Designing a nanobody against a DUF4254 protein

An aspartate sits on a helix of the target, a negative charge among leucine, valine and alanine neighbors. What should a binder offer such a mixed surface? The target is a DUF4254 domain-containing protein from Chloroflexota, and the binder is a nanobody of 112 residues. Every structure and binding outcome here is computed rather than measured.

Target sequence: MAKTPEVVILIDKTTSRYQAEIAEIDKQLQGMADLALQDWLLLEACKDYDTIELDDNIVGKARRKQWKALRDKKRNLEKMLVALQDLRQVAAAPEGEKLRKKFEQELEKYQ

Starting nanobody: EVQLVESGGGLVQAGGSLRLSCVASGIDVDTRSLAWYRQPPGNERDWVATIAGSLLFYADSVKGRFTVSRDNAKNTLYLQMNSLEPEDTATYYCWDMRTDIWGQGTLVTVSS

Co-folded model of the target and the binder:
């Protein structure tokens, strides 16, 4: 029974952690989308009330900034998942034996 | 069609610096796992550095002296080589992990 290289174990652990981080970001983004829908429905219901300052969207600006930050983080994690898949393929191949130790050493910095 | 074209090689004195470029077409360097390899005269091709996502990997022989980076606007992978030694003399190649495509190489000669 061939022993799984340590670097492959590290790649799979890192992959699982990033997948969990993405799932958490998705929950946060879904929650923000639900609040935005509620805000939109409330605005439609209040169209005849001209006393609400539309420029009070400082909360909207902060929410947009937070939303963009979460999306950017998710995009970066998705790029990292693709990178980990590429490294796994190289490290698992017979030709990758010389690279496994170097990948292992560097990946431990990101644990 | 994926194409990788290296440039920036040349003759440099020991202790000097060079920056190699690998211009890509048919792929987006921002999303690809890319590597630099080198082949010293009369020897086998040897791994130098890898960039994959935000991960950077270097061979022990070049760590601290060489730096890999991307320029997404120019779709170019760079290898900044500092403190060059005669042992760094080689033809340098860039490689795309996904397609297994190599460039044609650029020769670096480091004189003592």
């Amino acid at each position: 029974m061939a022993k799984t290289p340590e670097v492959v174990i590290l790649i799979d652990k890192t992959t699982s952690r990033y997948q969990a981080e993405i799932a958490e970001i998705d929950k946060q983004l879904q929650g923000m989308a639900d609040l935005a829908l509620q805000d939109w429905l409330l605005l439609e219901a209040c169209k005849d009330y001209d006393t609400i300052e539309l420029d009070d969207n400082i909360v909207g600006k902060a929410r947009r900034k937070q939303w963009k930050a979460l999306r950017d983080k998710k995009r970066n994690l998705e790029k990292m998942l693709v990178a980990l898949q590429d490294l796994r393929q190289v490290a698992a191949a017979p030709e990758g034996e010389k690279l496994r130790k170097k990948f292992e050493q560097e990946l431990e910095k990101y644990q | 069609e994926v194409q990788l074209v290296e440039s920036g090689g040349g003759l440099v004195q020991a202790g000097g610096s060079l920056r190699l470029s690998c211009v890509a077409s048919g792929i987006d360097v921002d999303t690809r796992s890319l590597a630099w390899y080198r082949q010293p005269p009369g020897n086998e091709r040897d791994w130098v550095a890898t960039i994959a996502g935000s991960l950077l990997f270097y061979a022990d022989s070049v760590k601290g002296r060489f730096t890999v980076s991307r320029d997404n606007a120019k779709n170019t992978l760079y290898l900044q080589m500092n403190s060059l030694e005669p042992e760094d003399t080689a033809t340098y190649y860039c490689w795309d992990m996904r397609t297994d495509i190599w460039g044609q190489g650029t020769l670096v000669t480091v004189s003592s």

Numbering runs sequentially along each chain, with no antibody scheme. The aspartate is the target's Asp86, and all three binding loops, CDR1, CDR2 and CDR3, meet the target, as does part of the framework. Each mutant is made from the best design so far and compared with it.

The binder's Ser33, in CDR1, rests against the target's Asp86 and hydrogen bonds to it. Would you keep or drop a mutant with tyrosine in place of Ser33? Drop it; predicted binding suffers badly. No reliable bound arrangement emerges, perhaps because the interface, as it stands, cannot accommodate the ring.

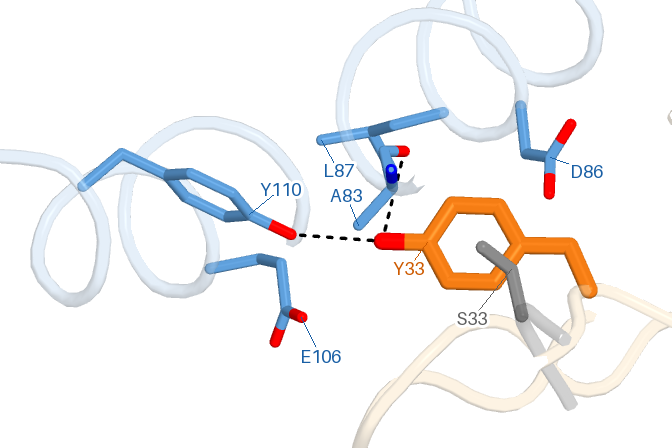
Tyrosine (orange) in place of Ser33 (gray), with target residues including Ala83, Asp86 and Leu87 (blue). In every panel, a dashed line is a polar contact in that particular model; the discussion ignores those that don't recur across predictions.

In CDR2, Gly53 only grazes the target's Met80 and Ala83. With tyrosine in its place, does binding go down? No, it is predicted to go up, and this becomes the best design so far. Tyr53 hydrogen bonds to the target's Asn76 and lies against Asn76, Lys79 and Met80. Covering that surface apparently outweighs the loss of a salt bridge between the binder's Asp30 and the target's Lys79.

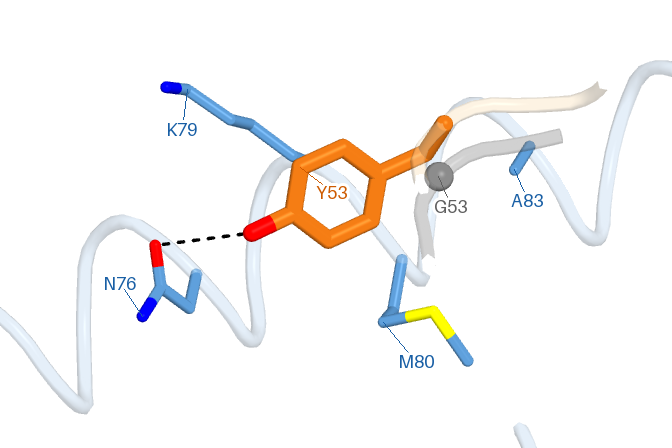
Tyrosine in place of Gly53, with the target's Asn76, Lys79, Met80 and Ala83.

Arg98, in CDR3, forms a salt bridge with the target's Asp86. Does phenylalanine in its place raise, lower or preserve binding? It lowers predicted binding sharply, leaving no dependable model of the complex. A bulky nonpolar ring may be a poor neighbor for the carboxylate.

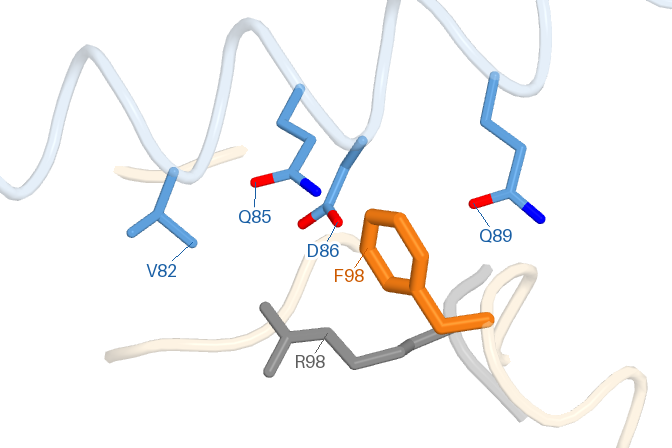
Phenylalanine in place of Arg98, overlaid on the earlier pose, with the target's Val82, Gln85, Asp86 and Gln89.

Is binding diminished with serine in place of that same salt-bridging Arg98? No, it is predicted to be about the same, and arginine stays. Serine scarcely reaches the target's Asp86, so the bridge looks dispensable, and the trouble with phenylalanine probably lies in the ring itself.

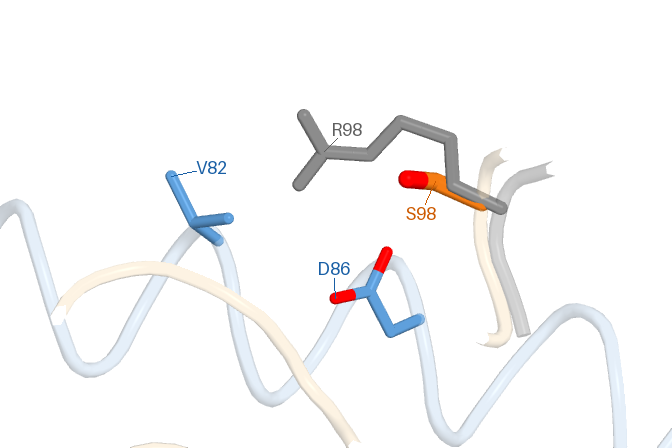
Serine in place of Arg98, with the target's Val82 and Asp86.

Return to the binder's Ser33 and its hydrogen bond to the target's Asp86. Would you keep asparagine in its place? Drop it; computed binding is far worse, and the nanobody's placement becomes uncertain. Being polar is evidently not enough here.

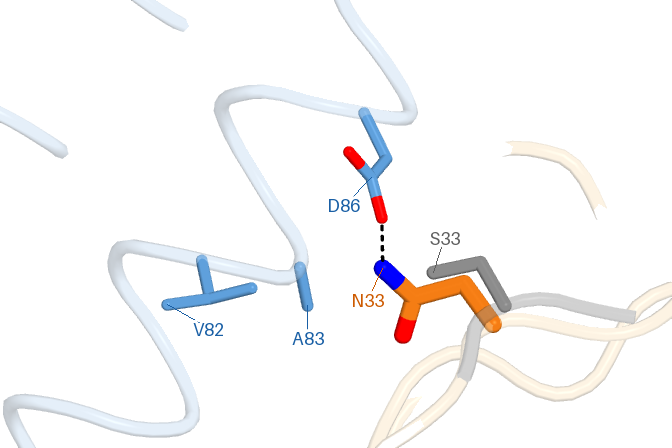
Asparagine in place of Ser33, with the target's Val82, Ala83 and Asp86.

Phe57, in CDR2, leans on the target's Leu87, Phe103 and Glu106. Does binding fall with glycine in its place? Yes, it falls in the prediction. Glycine retains only a faint touch on Phe103. The binder's Trp47 and Met97 pick up the target's Lys98 and Leu87 respectively, but that seems too little to repay the lost hydrophobic packing.

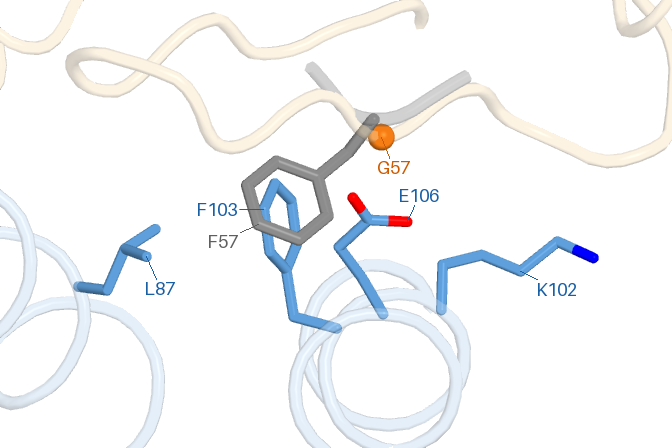
Glycine in place of Phe57, with the target's Leu87, Lys102, Phe103 and Glu106.

Met97, in CDR3, sits against the target's Val90. Does alanine in its place raise, lower or preserve binding? It lowers modelled binding. Alanine hardly reaches Val90, which suggests that methionine's length helps bury this nonpolar spot.

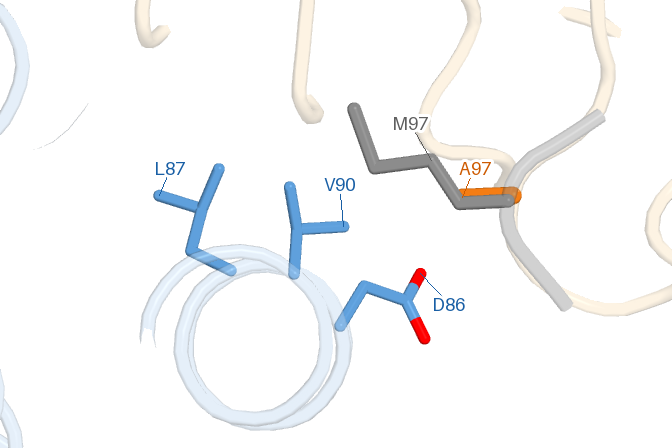
Alanine in place of Met97, with the target's Asp86, Leu87 and Val90.

Now take three binder mutations together: glutamine in place of Ser54, phenylalanine in place of Leu55 and serine in place of Thr99. In CDR2, Ser54 brushes the target's Met80 and Tyr110, while Leu55 nestles against Met80, Leu107 and Tyr110. Thr99, in CDR3, makes no lasting contact. Is binding diminished? No, it is predicted to be enhanced, and all three carry forward.

Gln54 hydrogen bonds to the target's Asn76, rests on Met80 and makes a backbone hydrogen bond with Tyr110. Phe55 keeps leucine's partners and adds the target's Ala83, Leu84 and Leu87. Ser99 still has no steady partner, while the framework's Trp47 gains the target's Phe103. The CDR2 pair is the likely source of the gain, though this mutant cannot apportion the credit.

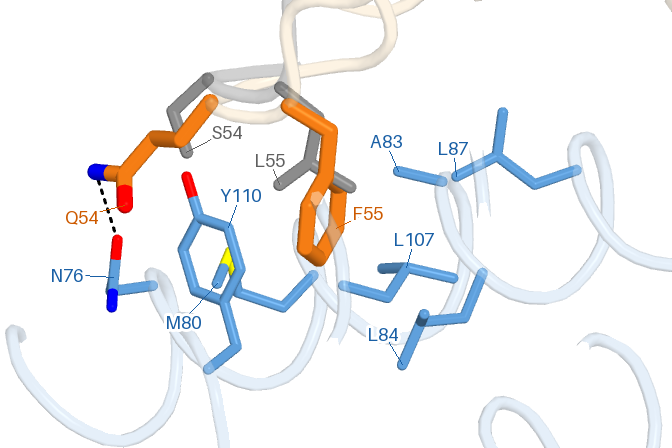
Glutamine in place of Ser54 and phenylalanine in place of Leu55, with target residues including Asn76, Met80, Leu84 and Tyr110.

Tyr58, in CDR2, just skims the target's Lys102. Would you keep or drop phenylalanine in its place? Either way; predicted binding hardly shifts, and tyrosine stays. The contact remains marginal, so the hydroxyl seems to matter little.

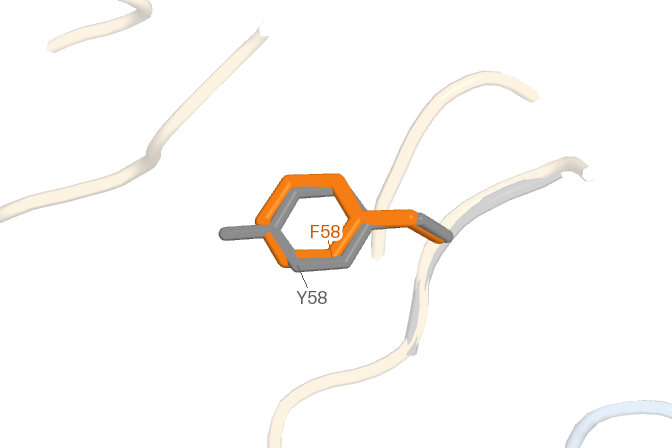
Phenylalanine in place of Tyr58, with no target residue near enough to draw.

The binder's Ser33 still hydrogen bonds to the target's Asp86. If tyrosine takes its place now, does binding go down? No, predicted binding goes up, giving a new best design so far. Tyr33 gives up the hydrogen bond but spreads across the target's Asp86, Leu87, Val90 and Phe103. The binder's Asp30 regains its salt bridge to the target's Lys79, which Thr31 also touches, and Phe57 reaches the target's Lys102. Meanwhile the binder's Trp47 and Thr50 leave Phe103, and Ala52 eases off Ala83.

The same mutation thus has opposite effects in two backgrounds. Plausibly the remodelled CDR2 seats the nanobody so that the ring now fits.

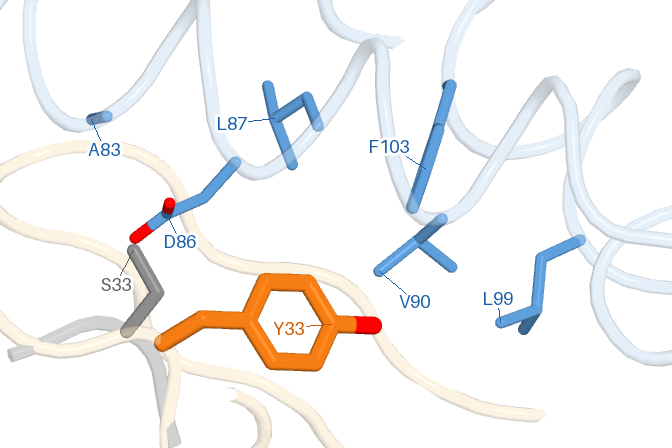
Tyrosine in place of Ser33, with target residues including Asp86, Leu87, Val90 and Phe103.

The binder's Gln54 links the target's Asn76, Met80 and Tyr110. Does tyrosine in its place raise, lower or preserve binding? It lowers computed binding greatly, and no convincing complex appears. A rigid ring probably cannot reproduce glutamine's flexible, polar reach.

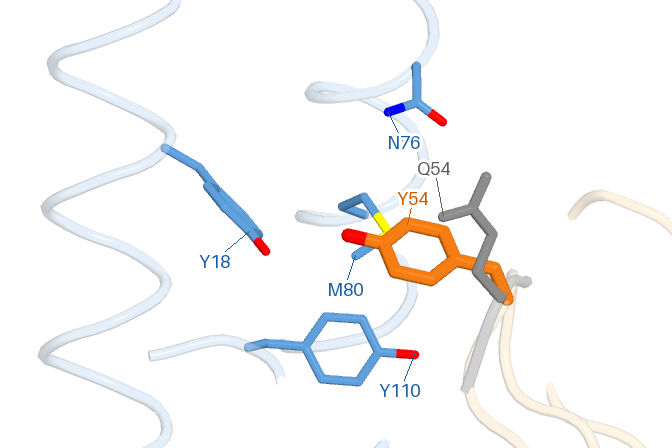
Tyrosine in place of Gln54, overlaid on the earlier pose, with the target's Tyr18, Asn76, Met80 and Tyr110.

The binder's Phe57 now contacts the target's Leu87, Lys102, Phe103 and Glu106. Is binding diminished with tyrosine in its place? Yes, predicted binding is diminished. Tyrosine keeps the same partners, and the binder even gains a backbone hydrogen bond from Tyr33 to the target's Asp86 and packing from Ala52 onto Ala83. The contacts do not explain this loss.

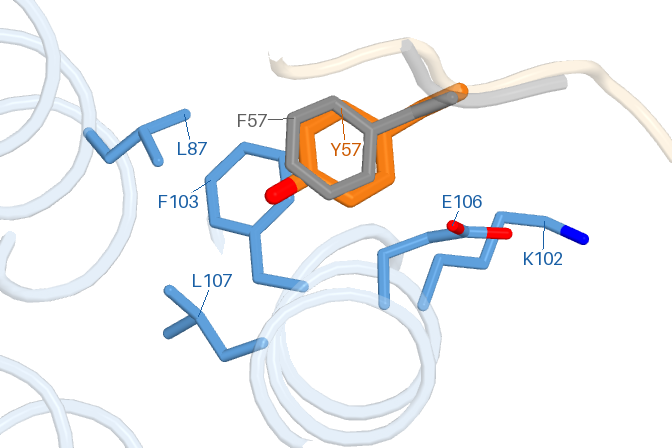
Tyrosine in place of Phe57, with target residues including Leu87, Phe103 and Glu106.

Consider proline in place of Tyr53, with leucine in place of both Phe55 and Phe57. These binder rings cover the target around Asn76 and Lys79, Met80 and Leu107, and Phe103 and Glu106, respectively. Would you keep this mutant? Drop it; predicted binding suffers severely, with no trustworthy placement. Lost packing or a loop distorted by proline could be responsible, but no single mutation can be blamed.

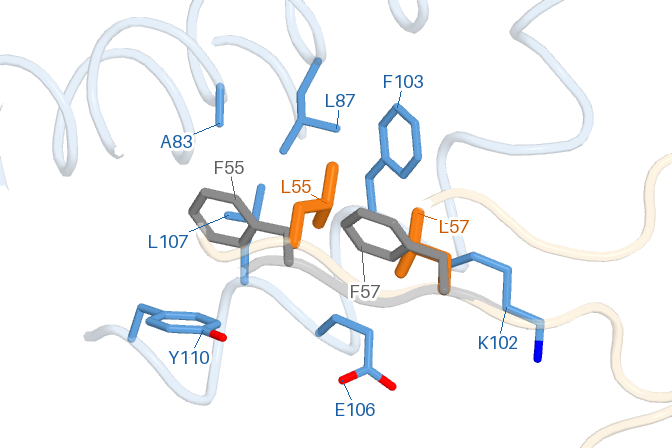
Leucine in place of Phe55 and Phe57, overlaid on the earlier pose, with target residues including Leu87, Phe103, Leu107 and Tyr110.

Put serine back in place of the binder's Gln54, the partner of the target's Asn76, Met80 and Tyr110. Does binding go down? Yes, steeply in the prediction, and the bound arrangement becomes doubtful. Serine serves in earlier designs, so this one appears to have come to depend on glutamine's longer reach.

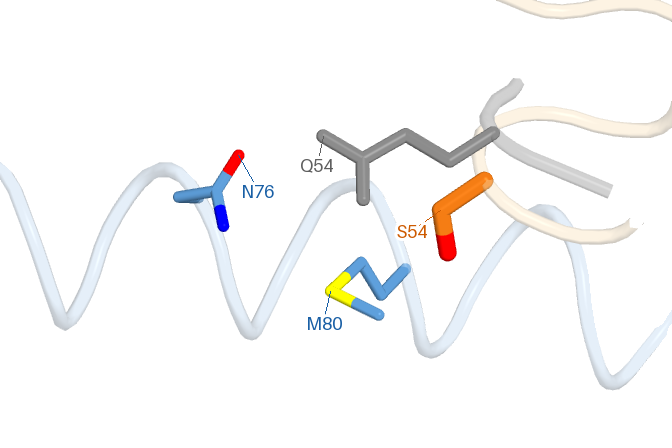
Serine in place of Gln54, with the target's Asn76 and Met80.

The binder's Tyr33 covers the target's Asp86, Leu87, Val90 and Phe103. Does asparagine in its place raise, lower or preserve binding? It lowers modelled binding by a wide margin. Asn33 touches the target's Ala83 and hydrogen bonds to its backbone, but the ring's contacts vanish, and the binder's Thr31, Phe57 and Met97 lose some packing too. The new bond seems poor compensation.

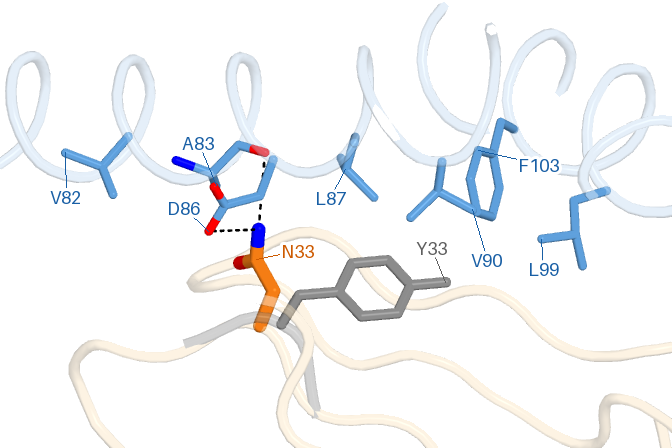
Asparagine in place of Tyr33, with target residues including Ala83, Asp86, Leu87 and Val90.

Ala52, in CDR2, lightly touches the target's Ala83 and Leu87. Is binding diminished with methionine in its place? Yes, predicted binding is greatly diminished, and no clear docking emerges. A light touch need not mean spare room, and methionine probably crowds the helix.

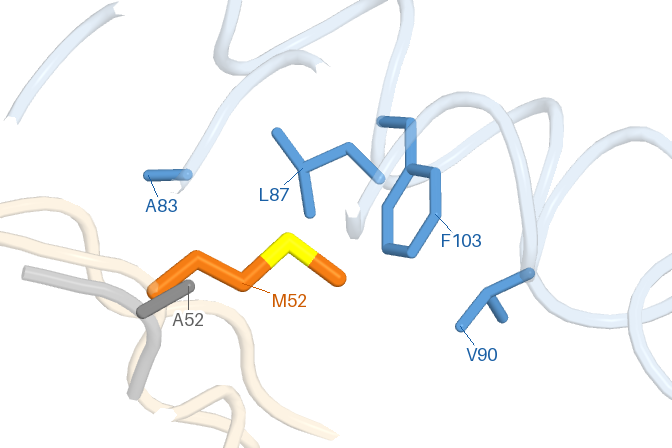
Methionine in place of Ala52, overlaid on the earlier pose, with the target's Ala83, Leu87, Val90 and Phe103.

Would you keep methionine in place of the binder's Phe57, which lies against the target's Leu87, Lys102, Phe103 and Glu106? Keep it; predicted binding improves, making this the best design so far. Met57 retains all those partners but Lys102. The target's Glu106 also gains packing from the binder's Phe55 and a backbone hydrogen bond with Leu56. A flexible nonpolar chain may fill the space while letting the loop settle closer.

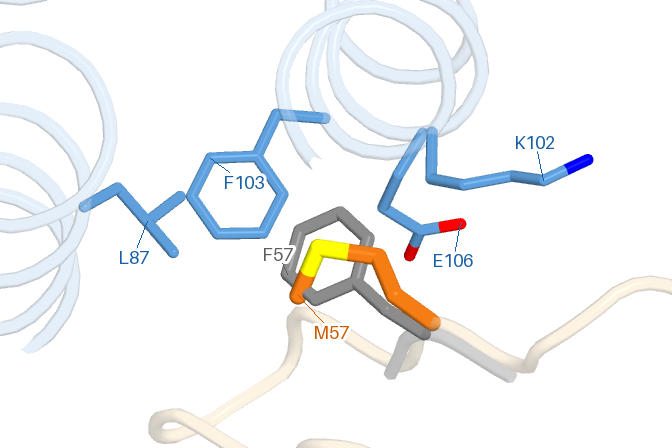
Methionine in place of Phe57, with the target's Leu87, Lys102, Phe103 and Glu106.

Try isoleucine in place of the binder's Tyr33, still spread over the target's Asp86, Leu87, Val90 and Phe103. Does binding go down? Yes, computed binding drops heavily, with no credible bound structure. A short, branched hydrocarbon presumably offers neither tyrosine's span nor serine's hydrogen bond.

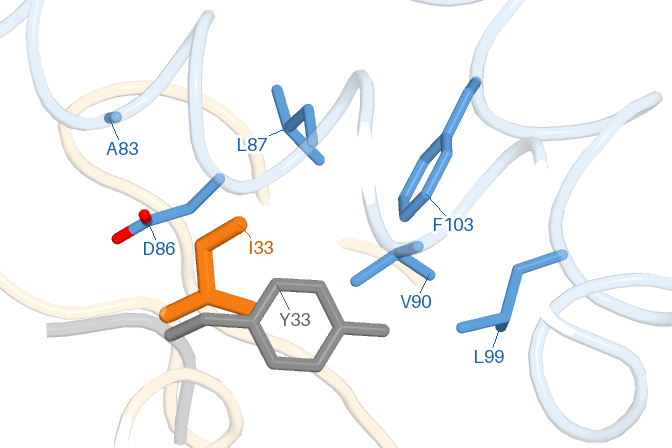
Isoleucine in place of Tyr33, with target residues including Asp86, Leu87, Val90 and Phe103.

The best design overall carries Tyr33, Tyr53, Gln54, Phe55, Met57 and Ser99. It is predicted to bind far better than the starting nanobody, and its interface is modelled with confidence.

Final nanobody: EVQLVESGGGLVQAGGSLRLSCVASGIDVDTRYLAWYRQPPGNERDWVATIAYQFLMYADSVKGRFTVSRDNAKNTLYLQMNSLEPEDTATYYCWDMRSDIWGQGTLVTVSS

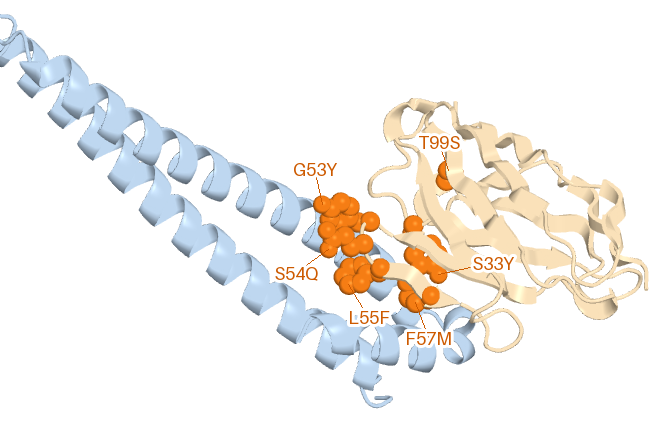
The final complex, with the target pale blue, the binder pale orange and the changed side chains as orange spheres.

So what does this target want? The predictions favor broad coverage of its hydrophobic helical surface, with hydrogen bonds at the edge. CDR2 supplies much of this: tyrosine at 53 and glutamine at 54 reaching the target's Asn76 and Met80, a large hydrophobic residue at 55 among the target's leucines, and flexible, nonpolar methionine at 57, preferred over either ring or glycine. In CDR3, they favor a long nonpolar chain at 97 over the target's Val90. At binder position 33 they favor tyrosine beside the target's Asp86, but only with the earlier gains in place.

The same predictions tolerate serine at binder position 98 and phenylalanine at 58. They argue against bulk at 52, asparagine or isoleucine at 33, trading glutamine at 54 for serine or tyrosine, and phenylalanine at 98.